Side-chain substitutions in a minibinder against UPF0342 protein lp_1415

The starting design was a 75-residue helical minibinder, modelled with its first and third helices against a mostly helical surface of UPF0342 protein lp_1415 from Lactobacillaceae. All structures and effects described here came from computation, with no experimental measurement.

Target sequence: MAVNIYDTANQLEQELRQTKEFKELKVAYDTMKTNDSAFSLFKDFQEVQMQLSQKQMNGEELTDDEVQKAHDLADKVGNVDEIKSLMGKERNLNQLMNDLNQIITKPVQALYQN

Starting binder: SAEDVRKLKDKFIEKMGTESDLAKEALAAVDSLLEIAEANPNDPKIVKAALKSAIVTLVLGPYERRQQLLGINPQ

A model of the two together, with the target as the first chain:
Amino acid sequence: MAVNIYDTANQLEQELRQTKEFKELKVAYDTMKTNDSAFSLFKDFQEVQMQLSQKQMNGEELTDDEVQKAHDLADKVGNVDEIKSLMGKERNLNQLMNDLNQIITKPVQALYQN
Amino acid sequence: SAEDVRKLKDKFIEKMGTESDLAKEALAAVDSLLEIAEANPNDPKIVKAALKSAIVTLVLGPYERRQQLLGINPQ
């Protein structure tokens, strides 16, 4: 039977949907969406983060006002339970993805260790 | 202020943890920047630049983690 790594990857995607980590992230996101103020704050924060990230990639300097706005939004986000819960579930899923990456990259890592 | 940055750092630890490579690198950078700011209290330009960079590092950490989850790796 021939090896088809893309079939294996598609199977992994289907199984990821069934993990505790993914299911909990989905619940946390859906819960946050039911709180209009929490969801709006989260979206405002995402927009600011995206703008800052883009400016840094382009080598553009950030203004004091941009940094202050980002600080204020990060502080507000940190006080909202639904958003804190979502970010905790994102952390858990990120750990799972890192674990998977370590498994997948093991042969390449072993090659360069010597 | 350095105190405000430290409060933001605490919230970063609460949501990001300290175990991932991304979190470790971000926290090490923030600690170095806080040290620079506190070592140069008479140079407001250095203090401001260090604290500004620390804030940006803390704000972008959760975003960069989410980009990793999405499979986006900006260069």

Helix 3 supplied most of the interface. At one end, binder Lys48 and Lys52 paired with target Asp64. In the middle, binder Ile55, Val56, Val59, Leu60 and Tyr63 covered a patch that included target Phe45, Gln49, Leu52, Leu62 and Val67. Farther along, binder Arg65, Arg66 and Leu69 gathered around target Glu90. Helix 1 added Leu8, Lys11 and Lys15, which met the target between Ala74 and Met87.

Each mutant was made from the best design up to that point and compared with it. I call that design the reference, and initially it was the starting binder.

K52W replaced a helix 3 lysine that formed a salt bridge with target Asp64, hydrogen-bonded to the backbone of target Leu62, and rested against target Leu62 and Val67. The modelled interaction got much weaker, and the substitution was dropped. The mutant could not be placed on the target reliably, so there were no new contacts to interpret. A rigid, uncharged indole was probably a poor substitute for a flexible chain that brought a positive charge to the edge of this target loop.

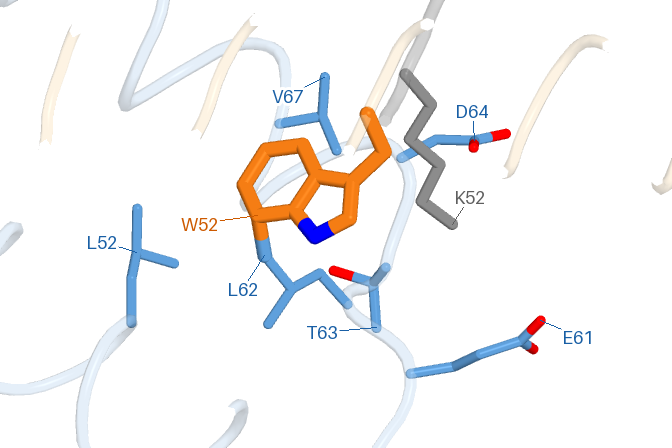
Binder K52W, with the old side chain in gray, the new one in orange, and target residues including Leu62, Asp64 and Val67 in blue. In every panel, a dashed line is a polar contact in that particular model; only those that persist from model to model count as bonds in the text.

K15F changed a helix 1 lysine that lay against target Met87. This mutant scored above the reference and took its place. The phenylalanine kept the Met87 contact and also reached target Gly78 and Lys84, while binder Leu8 picked up target His71. The lysine had shown no charge pairing, so the likely gain came from covering more surface with a nonpolar ring at little polar cost. Glycine has no side chain, which may have left the ring room to approach the target helix.

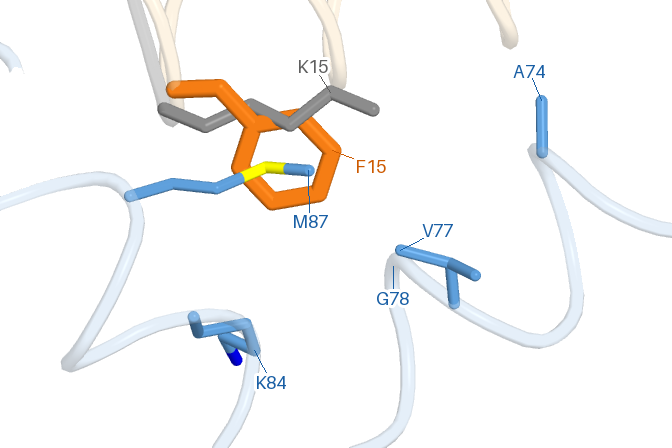
Binder K15F beside target Val77, Gly78, Lys84 and Met87.

K11L was made with Phe15 in place. In that reference, binder Lys11 on helix 1 had both a salt bridge to target Asp75 and a hydrogen bond to its backbone. The substitution was predicted to boost binding, and the double mutant became the reference. Leucine gave up those polar contacts and settled on target Gly78. Binder Phe15 traded target Gly78 for Val77, binder Val56 gained target Val67, and the backbone of binder Ile13 formed a hydrogen bond to target Arg91. A salt bridge near solvent often contributes little, and Leu11 and Phe15, one helical turn apart, plausibly offered a more useful continuous nonpolar patch.

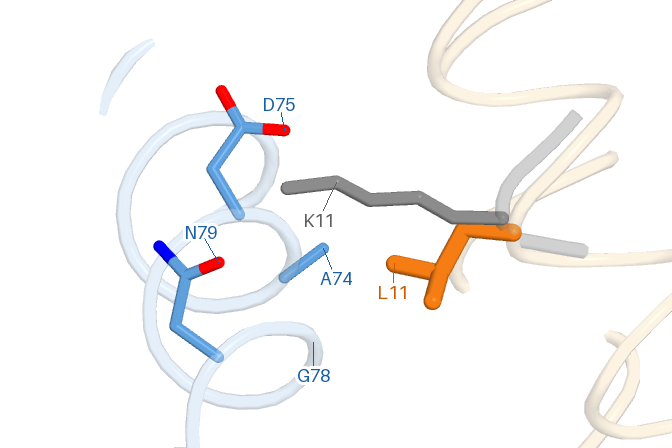
Binder K11L with target Ala74, Asp75, Gly78 and Asn79.

L11Q put a polar amide where the new leucine met target Gly78. The modelled interaction was essentially unchanged, so leucine stayed. Glutamine also lay against Gly78 and added a hydrogen bond to the backbone of target Ala74. This suggested that the position did not strictly need a hydrophobe, and that an uncharged side chain able to cover Gly78 was enough.

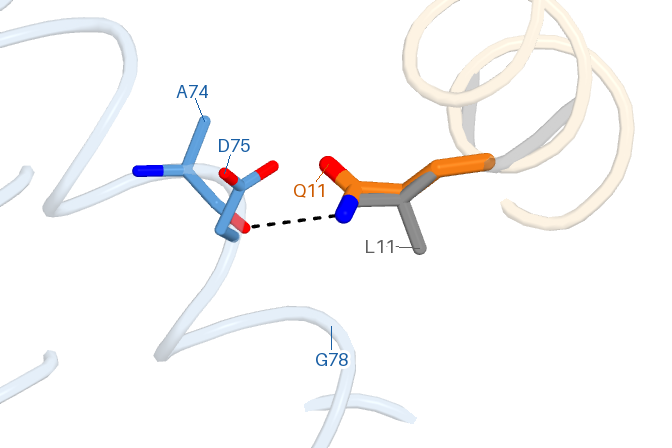
Binder L11Q near target Ala74, Asp75 and Gly78.

K52I returned to the binder lysine that engaged target Leu62, Asp64 and Val67. It was computed to be unfavorable and was not kept. Isoleucine held only the Val67 contact, losing both the salt bridge and the backbone hydrogen bond, and binder Leu8 and Ile55 came away from target His71. Since tryptophan had also done poorly, the likely lesson was that this site depended on lysine's reach and charged tip, which nonpolar bulk could not replace.

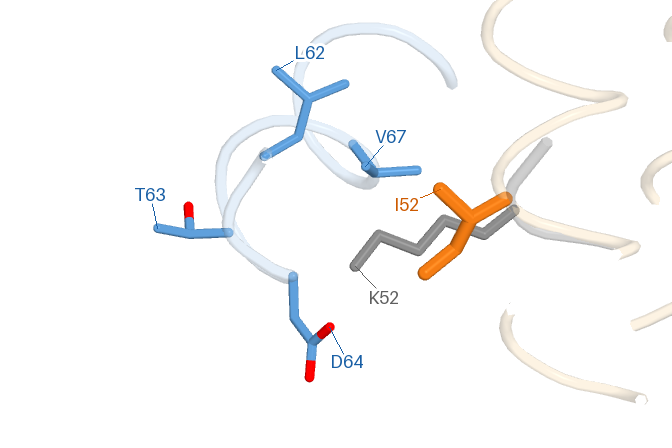
Binder K52I with target Leu62, Thr63, Asp64 and Val67.

R65Q altered a helix 3 arginine that hydrogen-bonded to the backbone of target Met87 and stretched along target Glu90, Arg91 and Asn94. The mutant scored about level with the reference, which kept its arginine. Glutamine touched only Asn94, and the bond from binder Ile13 to target Arg91 disappeared. The arginine's contacts were apparently worth less than they looked, perhaps because holding a positive charge near target Arg91 offset some of their benefit.

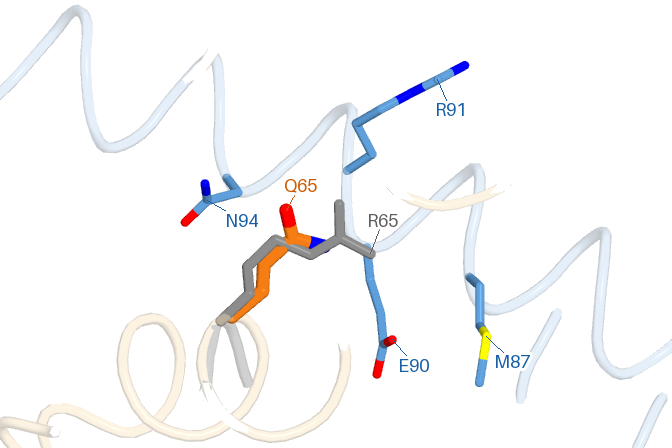
Binder R65Q facing target Met87, Glu90, Arg91 and Asn94.

R65D reversed the charge of the same arginine, which lay across the target helix from Met87 to Asn94. This was predicted to destabilize the complex, and Arg65 was retained. Aspartate only grazed target Asn94, although binder Arg66 gained some packing against target Glu90. Glutamine had shed most of the same contacts without penalty, so the cost more likely came from aspartate's shorter reach or from its negative charge near Glu90.

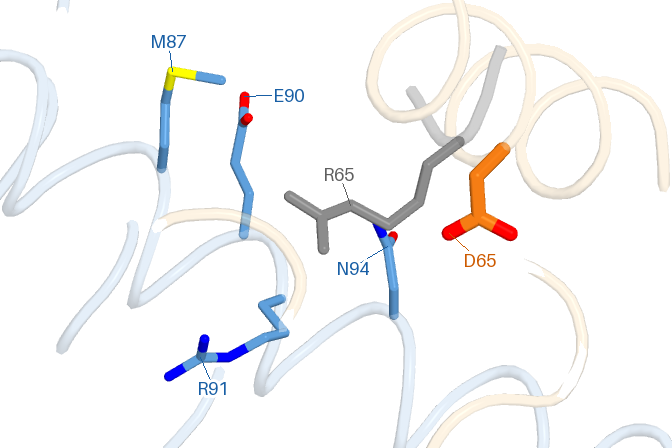
Binder R65D alongside target Met87, Glu90, Arg91 and Asn94.

R66T shortened the neighboring binder arginine, which leaned on target Phe42 and formed a salt bridge with target Glu90. The computed effect was roughly neutral, and the reference stood. Threonine lost Phe42 but hydrogen-bonded to Glu90 and nestled against it. That close fit seemed to make up for the missing charge pair.

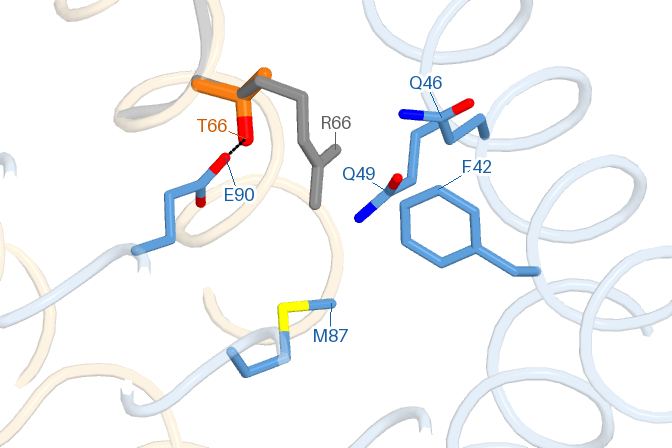
Binder R66T with target residues including Phe42, Met87 and Glu90.

R66S put serine in place of that arginine, next to target Phe42 and Glu90. The mutant scored below the reference and was set aside. Serine hydrogen-bonded to Glu90 as threonine had, but did not pack against it, and the binder Ile13 bond to target Arg91 was lost. Threonine's extra methyl group was the likely difference: a hydrogen bond to Glu90 appeared sufficient only when some packing came with it.

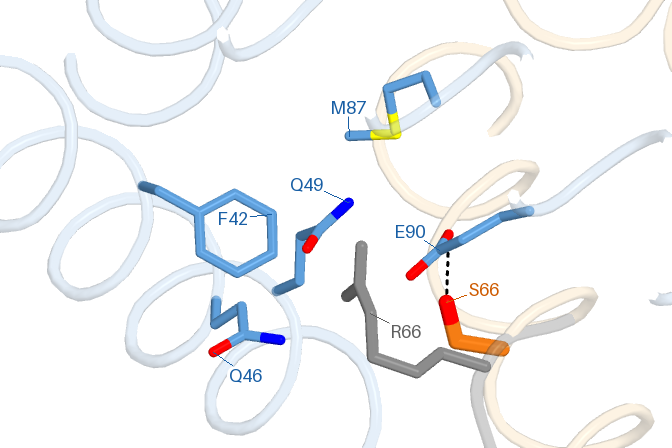
Binder R66S among target Phe42, Gln46, Gln49, Met87 and Glu90.

R65Y introduced an aromatic ring where binder Arg65 bonded to the target Met87 backbone and contacted target Glu90, Arg91 and Asn94. It was predicted to diminish binding sharply and was discarded. Tyrosine lay on Asn94 and hydrogen-bonded to target Asn98, farther along the helix. Binder Pro62 lost its contact with target Met87, and binder Ile13 its bond to target Arg91. Given that glutamine was tolerated, the stiff ring may have disturbed the surrounding fit by more than a new hydrogen bond could repay.

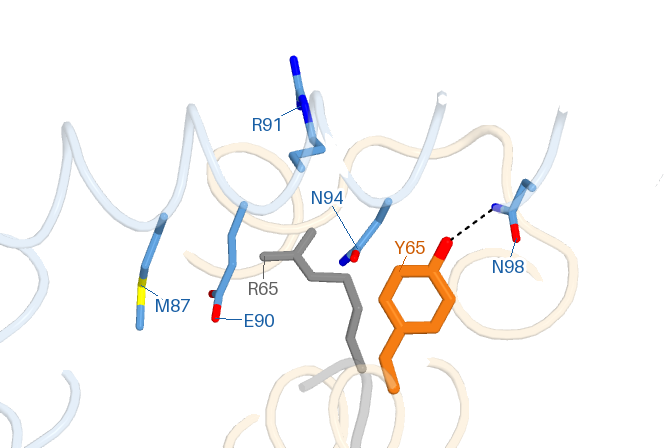
Binder R65Y with target Met87, Glu90, Arg91, Asn94 and Asn98.

V56F enlarged a valine in the middle of helix 3 that sat against target Leu62 and Val67. The modelled interaction got weaker, so valine remained. Phenylalanine kept Leu62 and reached target Leu52 and Gln56, but left Val67, and the binder Ile13 hydrogen bond was again absent. The compact valine probably suited this space better, even though the ring extended to new neighbors.

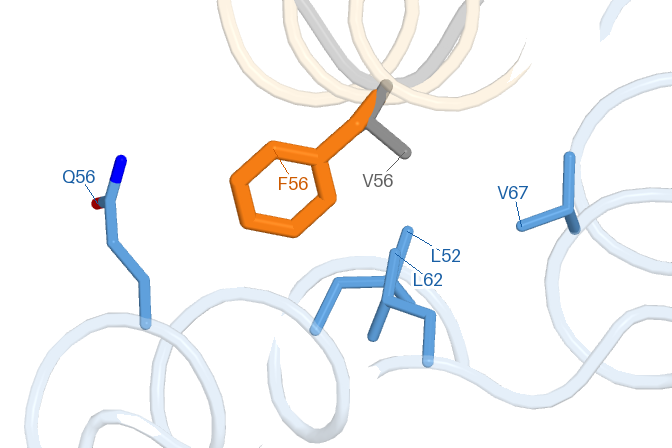
Binder V56F beside target Leu52, Gln56, Leu62 and Val67.

Y63F removed the hydroxyl from a helix 3 tyrosine lying over target Gln49, Met50 and Ser53. Predicted binding hardly moved, and the tyrosine was left in place. Phenylalanine covered the same residues, which implied that the ring did the work. The binder Ile13 bond to target Arg91 vanished here too, as it had with R65Q, so its loss alone was a poor explanation for any unfavorable result.

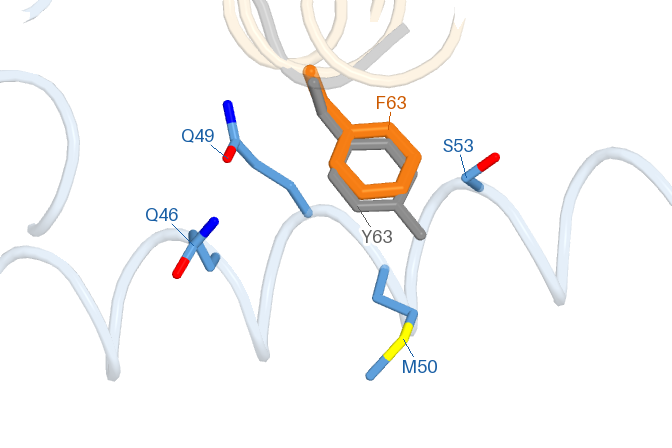
Binder Y63F with target Gln46, Gln49, Met50 and Ser53.

Y63K exchanged that ring on target Gln49, Met50 and Ser53 for a flexible, charged chain. The substitution was computed to be unfavorable and was not adopted. Lysine still met Gln49 and Ser53 but no longer Met50. Binder Val56 lost target Val67, binder Arg66 lost target Phe42, and binder Arg65 came close to the like charge of target Arg91. Together with Y63F, this suggested that a broad ring reaching the methionine helped seat helix 3.

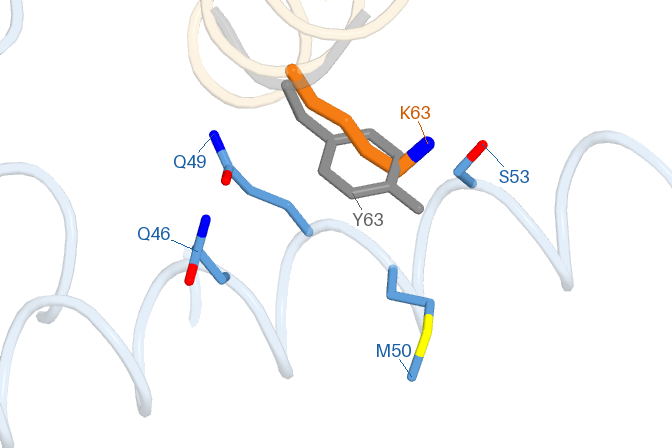
Binder Y63K facing target Gln46, Gln49, Met50 and Ser53.

E14D trimmed a methylene from a helix 1 glutamate that had a salt bridge with target Lys84 and a backbone hydrogen bond to target Arg91. The mutant scored much like the reference and did not replace it. Aspartate preserved the backbone bond but not the salt bridge, while binder Leu60 lost target Leu52 and the binder Ile13 bond dropped out. The charge pair with Lys84 therefore seemed to contribute little.

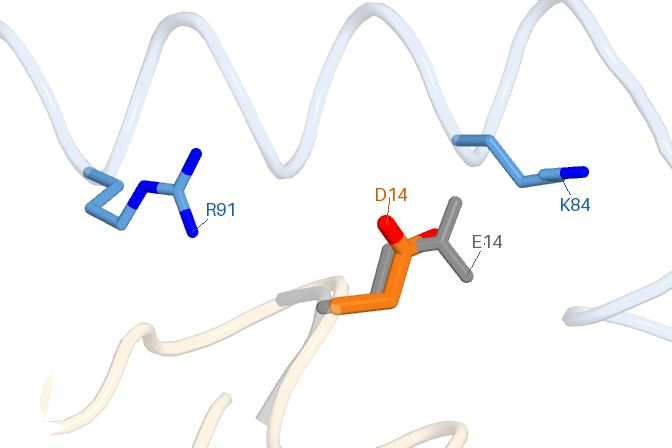
Binder E14D with target Lys84 and Arg91.

D4L changed an aspartate near the start of helix 1 that only brushed target His71. There was no appreciable change in the modelled interaction, and Asp4 stayed. Leucine was just as marginal a neighbor to His71, and contacts lost at binder Ile13, Val56 and Leu60 had no evident net cost. The position probably lay too far out for added hydrophobicity to pay.

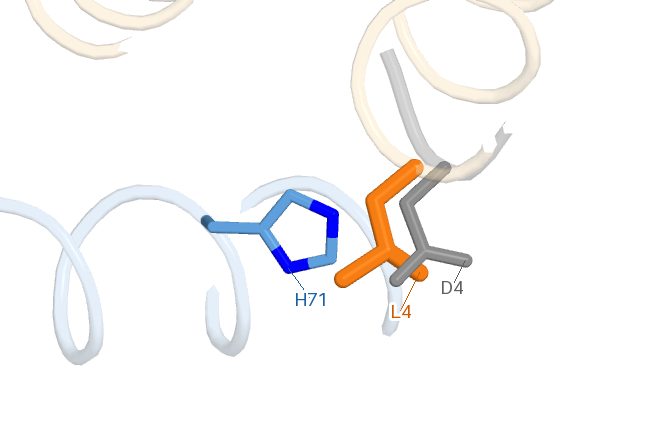
Binder D4L and target His71.

M16Y replaced a helix 1 methionine that had only slight contact with target Arg91. The mutant scored far below the reference and was rejected. Tyrosine made no more of Arg91 than methionine had. Elsewhere, binder Phe15 regained target Gly78, but target Met87 lost both its packing with binder Pro62 and its backbone hydrogen bond from binder Arg65. The local contact did not explain so large a drop, though the bulkier ring may have upset how the binder's own helices fitted together.

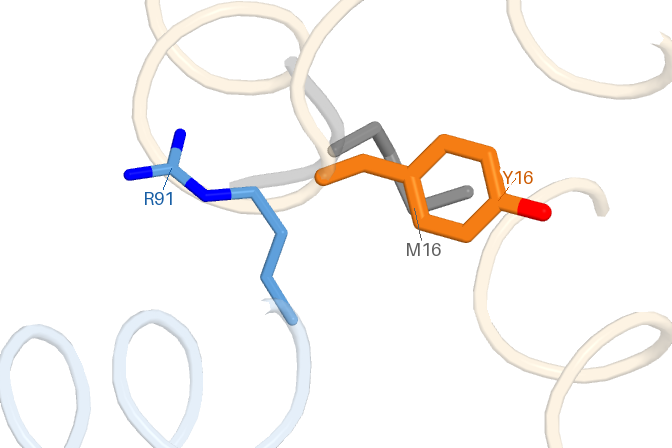
Binder M16Y near target Arg91.

G17P altered the loop glycine just after helix 1, also at the fringe of target Arg91. It was predicted to destabilize the complex severely, so glycine was kept. Proline packed against Arg91, and the contacts of helix 1 rearranged. Binder Leu8 gained target Ala74 and binder Phe12 gained target Phe45, while binder Leu11 moved from target Gly78 to Asp75, binder Phe15 lost target Val77, and the binder Ile13 bond broke. Glycine can adopt backbone angles that proline cannot, so strain at the turn plausibly shifted the helix.

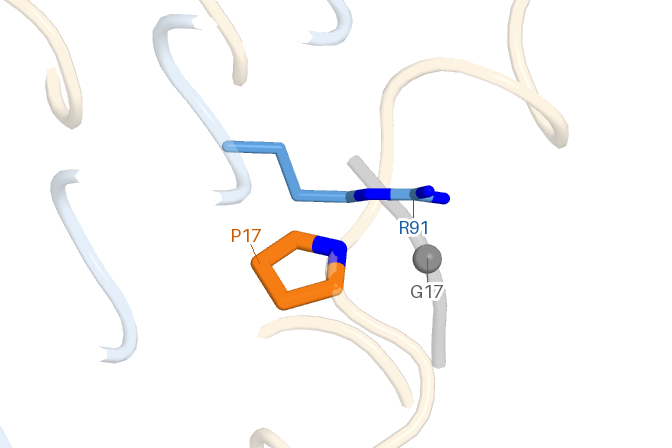
Binder G17P beside target Arg91.

D4N removed the charge from the binder aspartate that skimmed target His71. The computed effect was negligible, leaving the reference as it was. Asparagine also made only glancing contact with His71, while binder Ile13 lost its hydrogen bond and binder Leu60 lost target Leu52. As with D4L, the result fitted a peripheral position with little say in the interface.

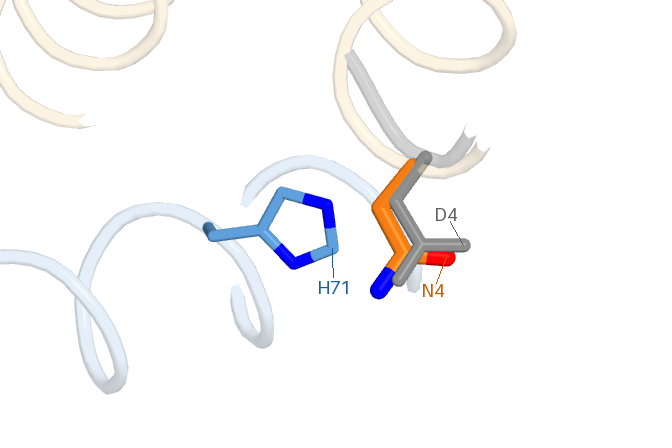
Binder D4N with target His71.

The best design overall carried K15F and K11L. It scored far above the starting binder, and its interface was predicted with confidence.

Final binder: SAEDVRKLKDLFIEFMGTESDLAKEALAAVDSLLEIAEANPNDPKIVKAALKSAIVTLVLGPYERRQQLLGINPQ

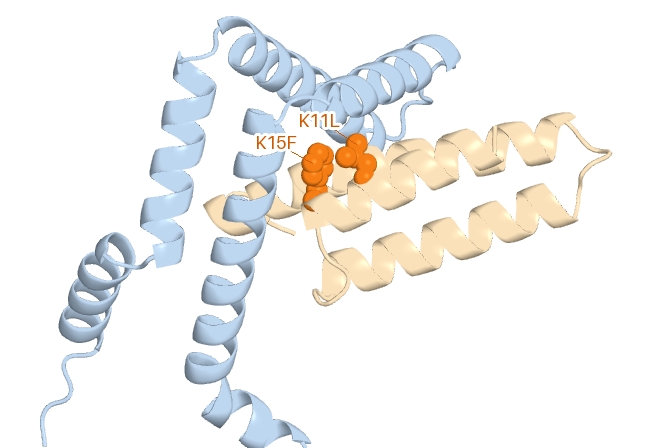
The whole final complex, with the target in pale blue, the binder in pale orange, and the substituted binder side chains Leu11 and Phe15 as orange spheres.

Taken together, the predictions favored a binder whose first helix covered the target surface around Val77, Gly78 and Met87 with uncharged side chains: phenylalanine at binder position 15, and leucine or glutamine at 11. On helix 3 they favored lysine at 52 to engage target Asp64 and the Leu62 backbone, a compact hydrophobe at 56 against target Leu62 and Val67, and an aromatic ring at 63 over target Met50. Near target Glu90, arginine or glutamine served at binder position 65, and arginine or threonine at 66, where a polar contact seemed to need packing alongside it. Binder Lys48, Ile55, Val59, Leu60 and Leu69 also lined the modelled interface, but were never varied.

The predictions disfavored nonpolar replacements for binder Lys52, a large ring at 56, lysine at 63, aspartate or tyrosine at 65, and serine at 66. They were indifferent to the substitutions tried at binder positions 4 and 14. They strongly favored keeping binder Met16 and Gly17 over tyrosine and proline, probably because residues that hardly meet the target can still hold the binder in the shape that fits it.